User: An arginine sits among acidic residues at this site on a dehydratase from Actinomycetes, the target of a 66-residue minibinder.

Target: MTTPQRPLSATLEEPQLWFEDFEVGQVFELGEIIAEHDEIVDFARRFDPQWYHVDEDAAKASNWGGLIASGWWTGSSMMRVYVDSFLSKTAPDASPGMDNVRWHRAVYAGDRLDVRLTVTDKKDSSRGPHLGTLYLHWEALRGDEVVMSFSGRGWFYKRPADQN

Starting binder: MKRRNYMIMEQGKVPRSVLDLVRRTARRLARESKTGEELRERLRAAVAEIAREHGVRFTVSFTFDD

This is the structural model for those sequences.
């Protein structure tokens, strides 16, 4: 049996979090994403090549008033912050999907967004006694304004037996 | 651009106003800091001060690729 990476600590550094360590209502501030011009254009050319995502001159001349990121760029970037800041400190086992994806406001080239994660519920998993399900809500904020949000759930391992 | 990721986790219940203060502080320090090491030192200190002043607790951890 593979040994877990390390025991959890209540310190201010490098925790290992197991399913039992989460509480409903708990909030995590996870870091920043930046809608850099070349990044949002490169993404859009591959995945969402609408003129207002790739053609800055046309976007500036339009009712948008500037180049805007694909909402999928925003979601993908939030996922990367989630991986780097949160999942890396936990024991994840995939996710069945997301719900209620909302692109509330346009994200403009140069925008800086804070990523916030909230535990909205937690339950034992029907997939097995070693797993739990966390229900999560992700938000990207420009200043104090939520510009994108979605909910979902993920499977997380429970703390391994403390025997040996 | 280099990624400067962190996790600031509330321990117990923390008022929304304090959470917003921590978020804004982290955003400011991320912009001001020249290196990941500087950000780590300043953010840890700032969050500890906010925690002490408001009687709350946080865990702070970092992932950098400076």

What kind of evidence do we have?

Advisor: Structures and binding outcomes alike are computed, with nothing measured. Each trial modifies the best binder so far, called the parent sequence, and only improvements carry forward.

User: Binder E10, in the first strand, hydrogen-bonds with and rests against target Q26 and V27. Does E10→I cost us any binding?

Advisor: Yes, predicted binding drops, and no reliable pose emerges. Isoleucine cannot make glutamate's side-chain hydrogen bond to the target backbone, which may matter in this parent sequence.

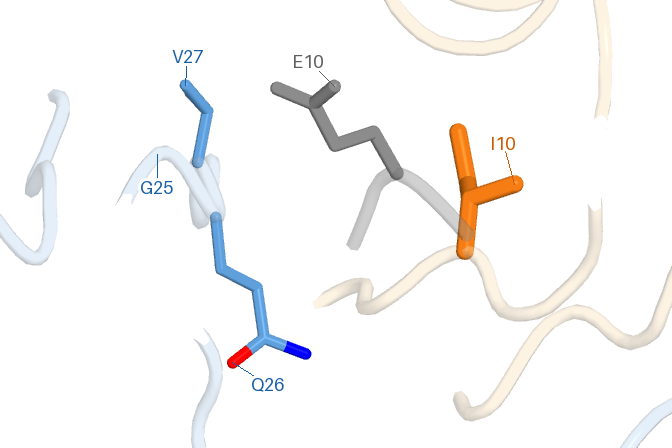
E10→I near target G25, Q26 and V27, with the old side chain gray, the new one orange and target residues blue. In every panel, a dashed line is a polar contact in that particular model; a bond that most other predictions lack is treated as absent in the text.

User: Besides E10, the binder uses loop residue Y6 to touch target L30, G31 and S85, and first-helix L19 to touch target V27. Does Y6→R + E10→L + L19→W weaken or strengthen binding?

Advisor: It weakens predicted binding. The pose is uncertain, and no single substitution can be blamed.

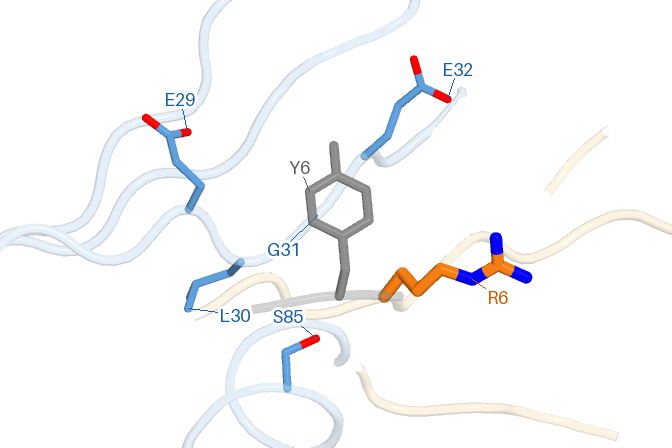
Y6→R near target L30, G31 and S85.

User: First-helix D20 and R27 form salt bridges with target R116 and D114, respectively. How does D20→W + R27→Q stack up against the parent sequence?

Advisor: Behind it in predicted binding, without a dependable pose. Removing two charge pairs is a plausible cause.

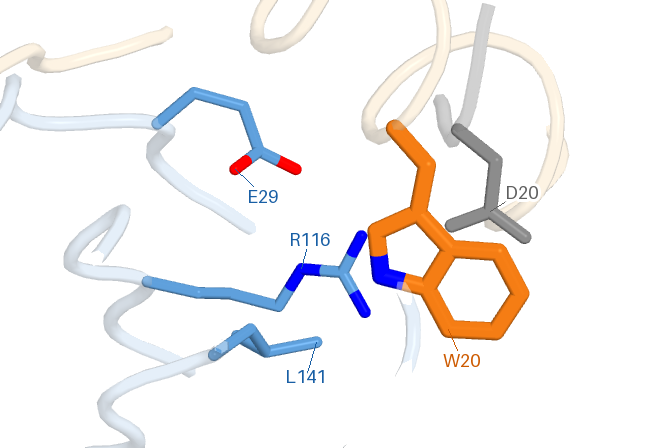
D20→W overlaid on the parent pose, near target E29, R116 and L141.

User: Binder loop residue N5 hydrogen-bonds to target D84, strand residue I8 pairs backbones with target E29, and helix residue R31 touches target R112. True or false: N5→S + I8→K + R31→Q would outperform the parent sequence.

Advisor: False, it is predicted to bind far worse. Its placement is unresolved, but any relief of repulsion between the arginines appears insufficient.

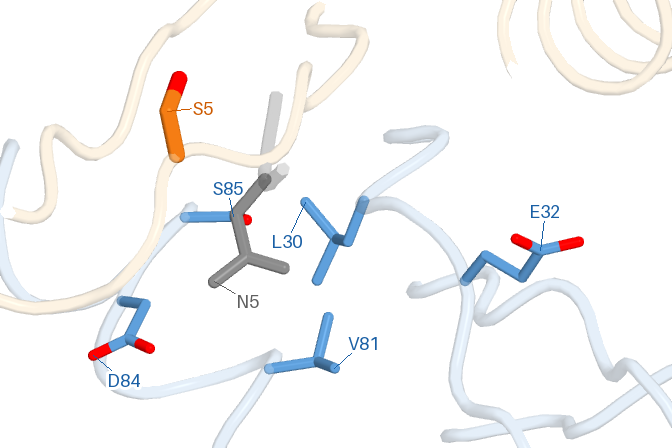
N5→S overlaid on the parent pose, near target D84 and S85.

User: Binder loop residue R3 lies against target R80, while N5 and R27 engage target D84 and D114. Does R3→G + N5→G + R27→K cost us anything?

Advisor: Yes, a great deal of predicted binding. No clear pose forms; two glycines might loosen the loop, and lysine might bridge less well.

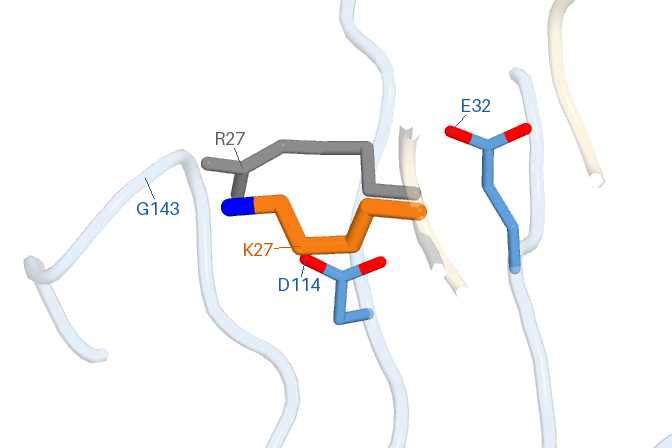
R27→K near target E32, D114 and G143.

User: Binder E10 touches target Q26 and V27, its strand neighbor Q11 has no steady partner, and binder D20 pairs with target R116. Does E10→I + Q11→R + D20→N weaken or strengthen binding?

Advisor: It strengthens predicted binding and becomes the parent sequence. In a shifted pose, binder I10 keeps the backbone pairing with target V27. Binder R11 forms a salt bridge with target E23 and hydrogen-bonds to the backbone of target D21. Binder N20 hydrogen-bonds to target R116, and binder R16 gains a bridge to target E139. Since E10→I alone loses ground, the gain probably depends on its companions, which make the binder more positive against an acidic surface.

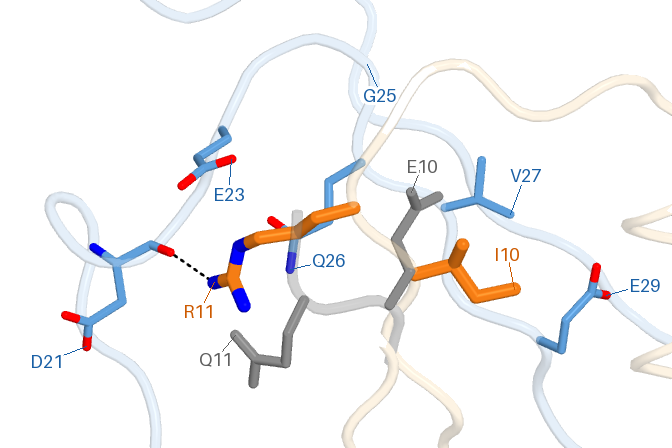
E10→I + Q11→R near target D21, E23, Q26 and V27.

User: Binder N5 now only grazes target D84 and S85, while N20 contacts target R116 and D144. How does N5→R + N20→T compare with the parent sequence?

Advisor: Far behind in predicted binding. Binder R5 bridges to target D84, but the pose shifts, T20 lacks the bond to target R116, and binder R16 and L19 lose contacts. The helix's losses probably outweigh the loop's gain.

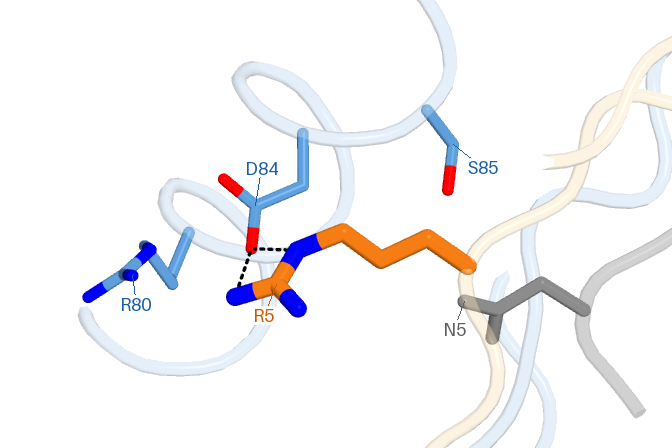
N5→R near target R80, D84 and S85.

User: Binder R11 engages target D21, E23 and Q26, loop residue G12 has no steady contact, and helix residue R24 bridges to target D144. True or false: R11→N + G12→Y + R24→K would bind better.

Advisor: False, predicted binding is far weaker. The pose is unreliable, though losing the charge at binder position 11 may contribute.

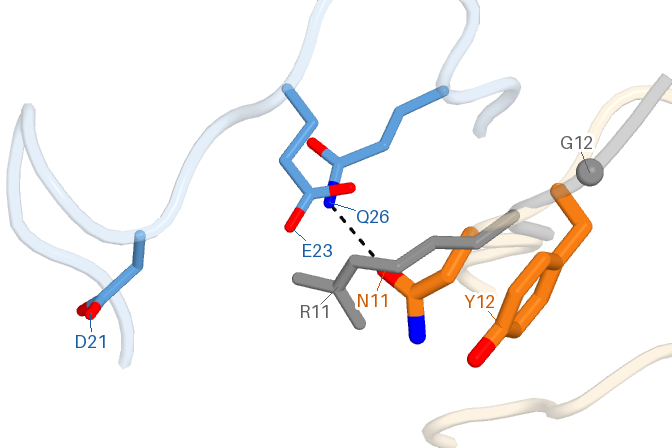
R11→N + G12→Y near target D21, E23 and Q26.

User: Does R11→L alone, replacing that partner of target E23, cost us binding?

Advisor: Yes, modelled binding falls. Leucine still touches target E23 and Q26 but makes neither the salt bridge nor the hydrogen bond, suggesting that packing alone is not enough here.

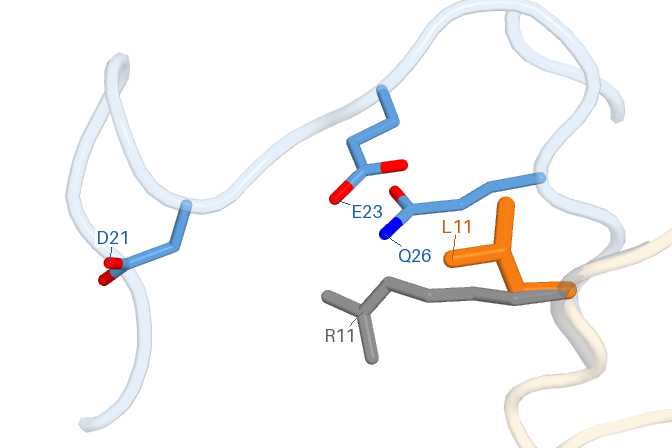
R11→L near target D21, E23 and Q26.

User: Binder R3 brushes target E32, and L19 rests on target V27 and R116. Does R3→Y + L19→V weaken or strengthen binding?

Advisor: It sharply weakens predicted binding and leaves the pose in doubt. Valine may fit the helix and its contact patch less well, though its effect is not isolated.

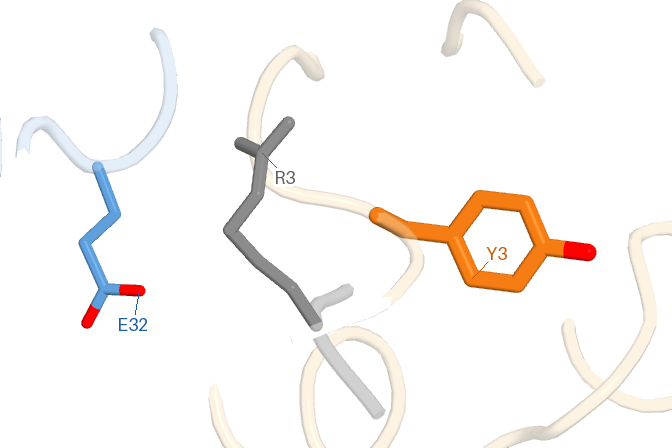
R3→Y near target E32.

User: On the binder's first helix, R23 bridges to target D114 and D144, and R27 to target E32 and D114. How does R23→L + R27→E stack up?

Advisor: Far behind in computed binding, with no settled pose. It likely suffers from losing those bridges and pointing a negative charge at an acidic patch.

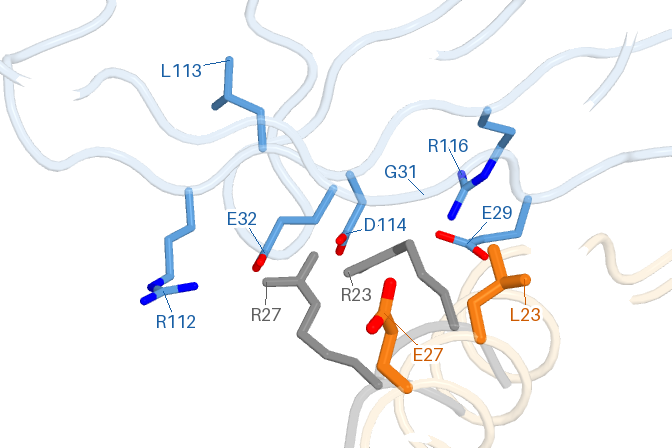
R23→L + R27→E near target E29, E32, D114 and R116.

User: Binder N20 hydrogen-bonds to target R116 and touches target D144. True or false: N20→Y would outperform the parent sequence.

Advisor: False, it is expected to bind far worse. No trustworthy pose shows why, but the ring may be too bulky for this polar spot.

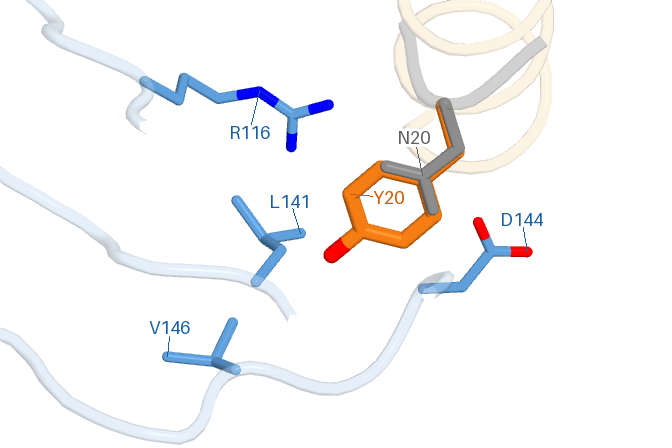
N20→Y overlaid on the parent pose, near target R116, L141 and D144.

User: Binder M9, in the first strand, leans on target F28. Does M9→Q cost us anything?

Advisor: No, it gains predicted binding and is carried forward. Glutamine keeps that contact, touches target L17 and hydrogen-bonds to target Q26. It probably succeeds by offering similar reach with a polar tip.

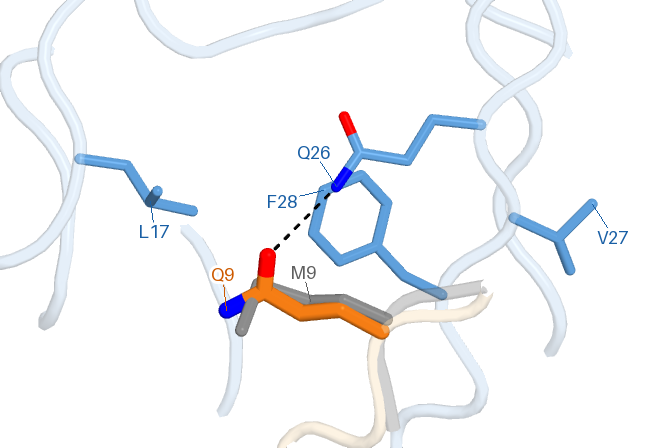
M9→Q near target L17, Q26 and F28.

User: Binder R3 now bridges to target D84, strand residue M7 nestles among target L17, F28, L30, F86 and K89, and binder I10 pairs with target V27. Does R3→M + M7→L + I10→Q weaken or strengthen binding?

Advisor: It greatly weakens predicted binding, and the new contacts are unclear. Branched leucine may fit the largely hydrophobic pocket less well than flexible methionine, but either other substitution could be responsible.

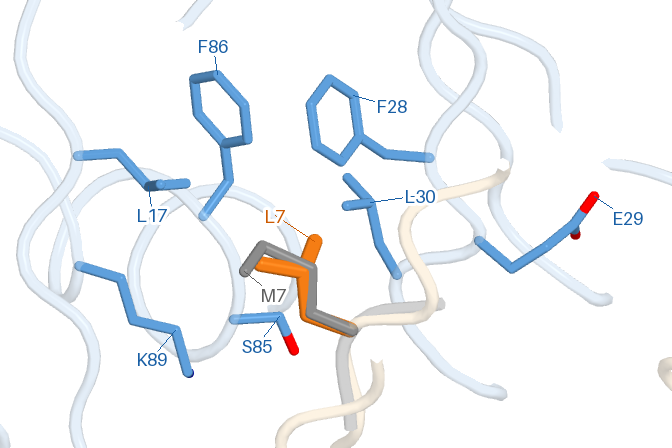
M7→L near target L17, F28, L30 and F86.

User: The binder's terminal M1 touches target I34 and E36, I8 pairs with target E29, and L19 covers target V27 and R116. Where does M1→A + I8→K + L19→F stand against the parent sequence?

Advisor: Far behind in predicted binding, with no convincing pose. I8→K and replacement of binder L19 both recur from earlier losing variants, making them suspects, although neither is tested alone.

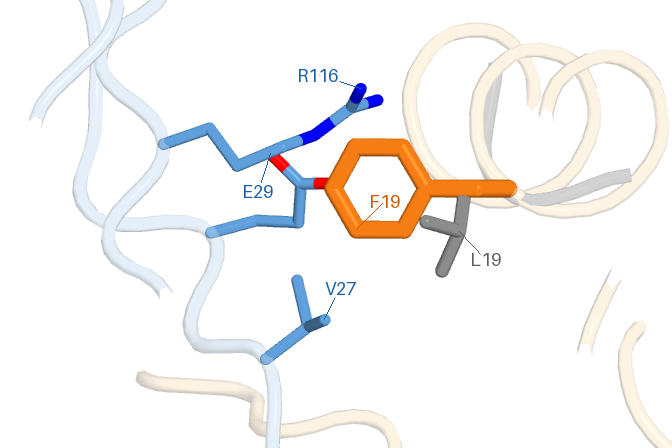
L19→F overlaid on the parent pose, near target V27, E29 and R116.

User: Binder V47, in the second helix, and F62, in the second strand, have no steady target contacts. True or false: V47→G + F62→P would bind better.

Advisor: True, in the prediction, and it becomes the parent sequence. Neither new residue engages the target. Elsewhere, binder M7, I8 and F64 gain contacts with target S85, E29 and Q16, respectively, while binder M1 and Y6 lose some. The fold may adjust, but the contacts do not clearly explain the gain.

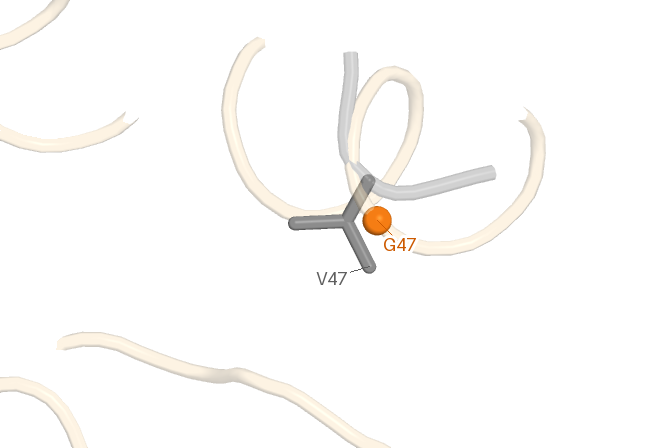
V47→G, with no target residue close enough to draw.

User: Binder I8 lies along target E29, and first-helix R16 bridges to target E139 close to target R116. Does I8→V + R16→E cost us binding?

Advisor: Yes, the predicted loss is large. Valine keeps isoleucine's contacts, and binder E16 bridges to target R116 instead, but binder L19 and N20 lose their packing and hydrogen bond with that arginine. The new charge pair may draw it away from more useful partners.

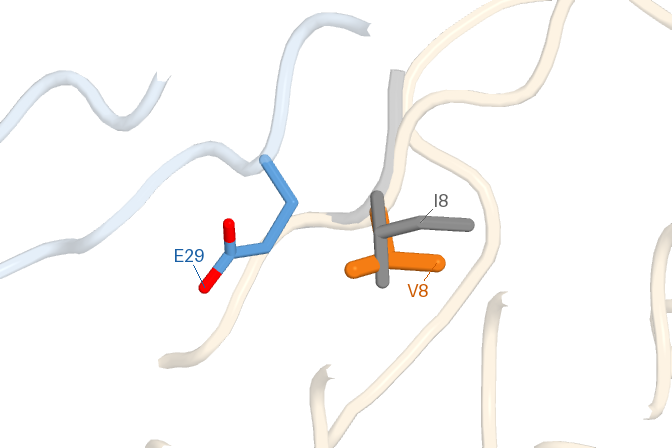
I8→V near target E29.

User: Binder I8 contacts target E29, second-helix L43 has no steady target partner, and loop residue F64 bonds through its backbone to target Q16. Does I8→V + L43→M + F64→A weaken or strengthen binding?

Advisor: It weakens predicted binding. Binder V8 keeps its backbone pairing but loses packing, A64 lacks the bond to target Q16, and binder L19 leaves target R116. These losses probably outweigh new contacts from binder Y6.

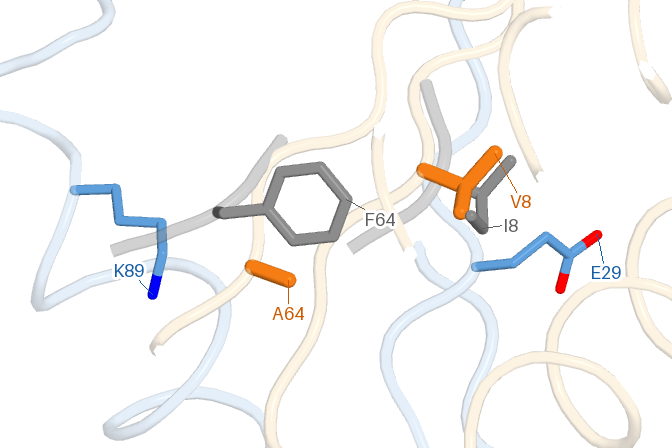
I8→V + F64→A with target E29 and K89.

User: Which design comes out best?

Advisor: The one carrying M9→Q + E10→I + Q11→R + D20→N + V47→G + F62→P. Its predicted binding is far better than the starting binder's, and its interface is confidently modelled.

Final binder: MKRRNYMIQIRGKVPRSVLNLVRRTARRLARESKTGEELRERLRAAGAEIAREHGVRFTVSPTFDD

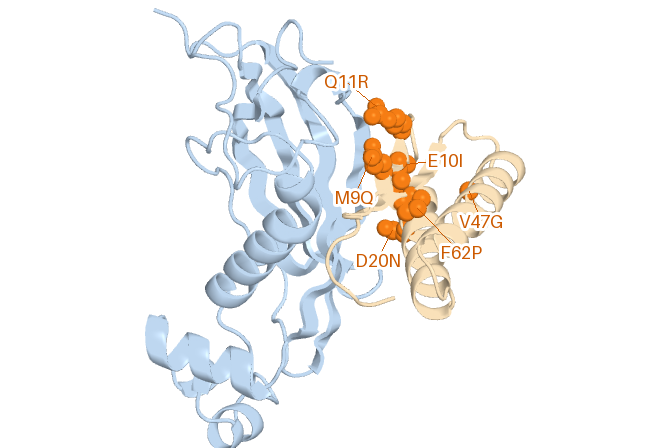
The final complex, with the target pale blue, the binder pale orange and substituted side chains as orange spheres.

User: What does this target want from a binder?

Advisor: The predictions favor a binder strand whose positions 8 and 10 pair backbones with target E29 and V27, both isoleucine in the best design. Along it, they favor methionine at 7 against target F28, L30 and F86, glutamine at 9 for target Q26, and arginine at 11 for target E23.

On the binder helix, they favor leucine at 19 and a compact hydrogen-bonding asparagine at 20 against target R116, with arginines at 16, 23, 24 and 27 meeting the surrounding acids. They disfavor aromatics at 20 and an uncharged residue at 11. Acids at 16 or 27 and replacements at 8 or 19 also look risky, though that evidence comes only from combined substitutions.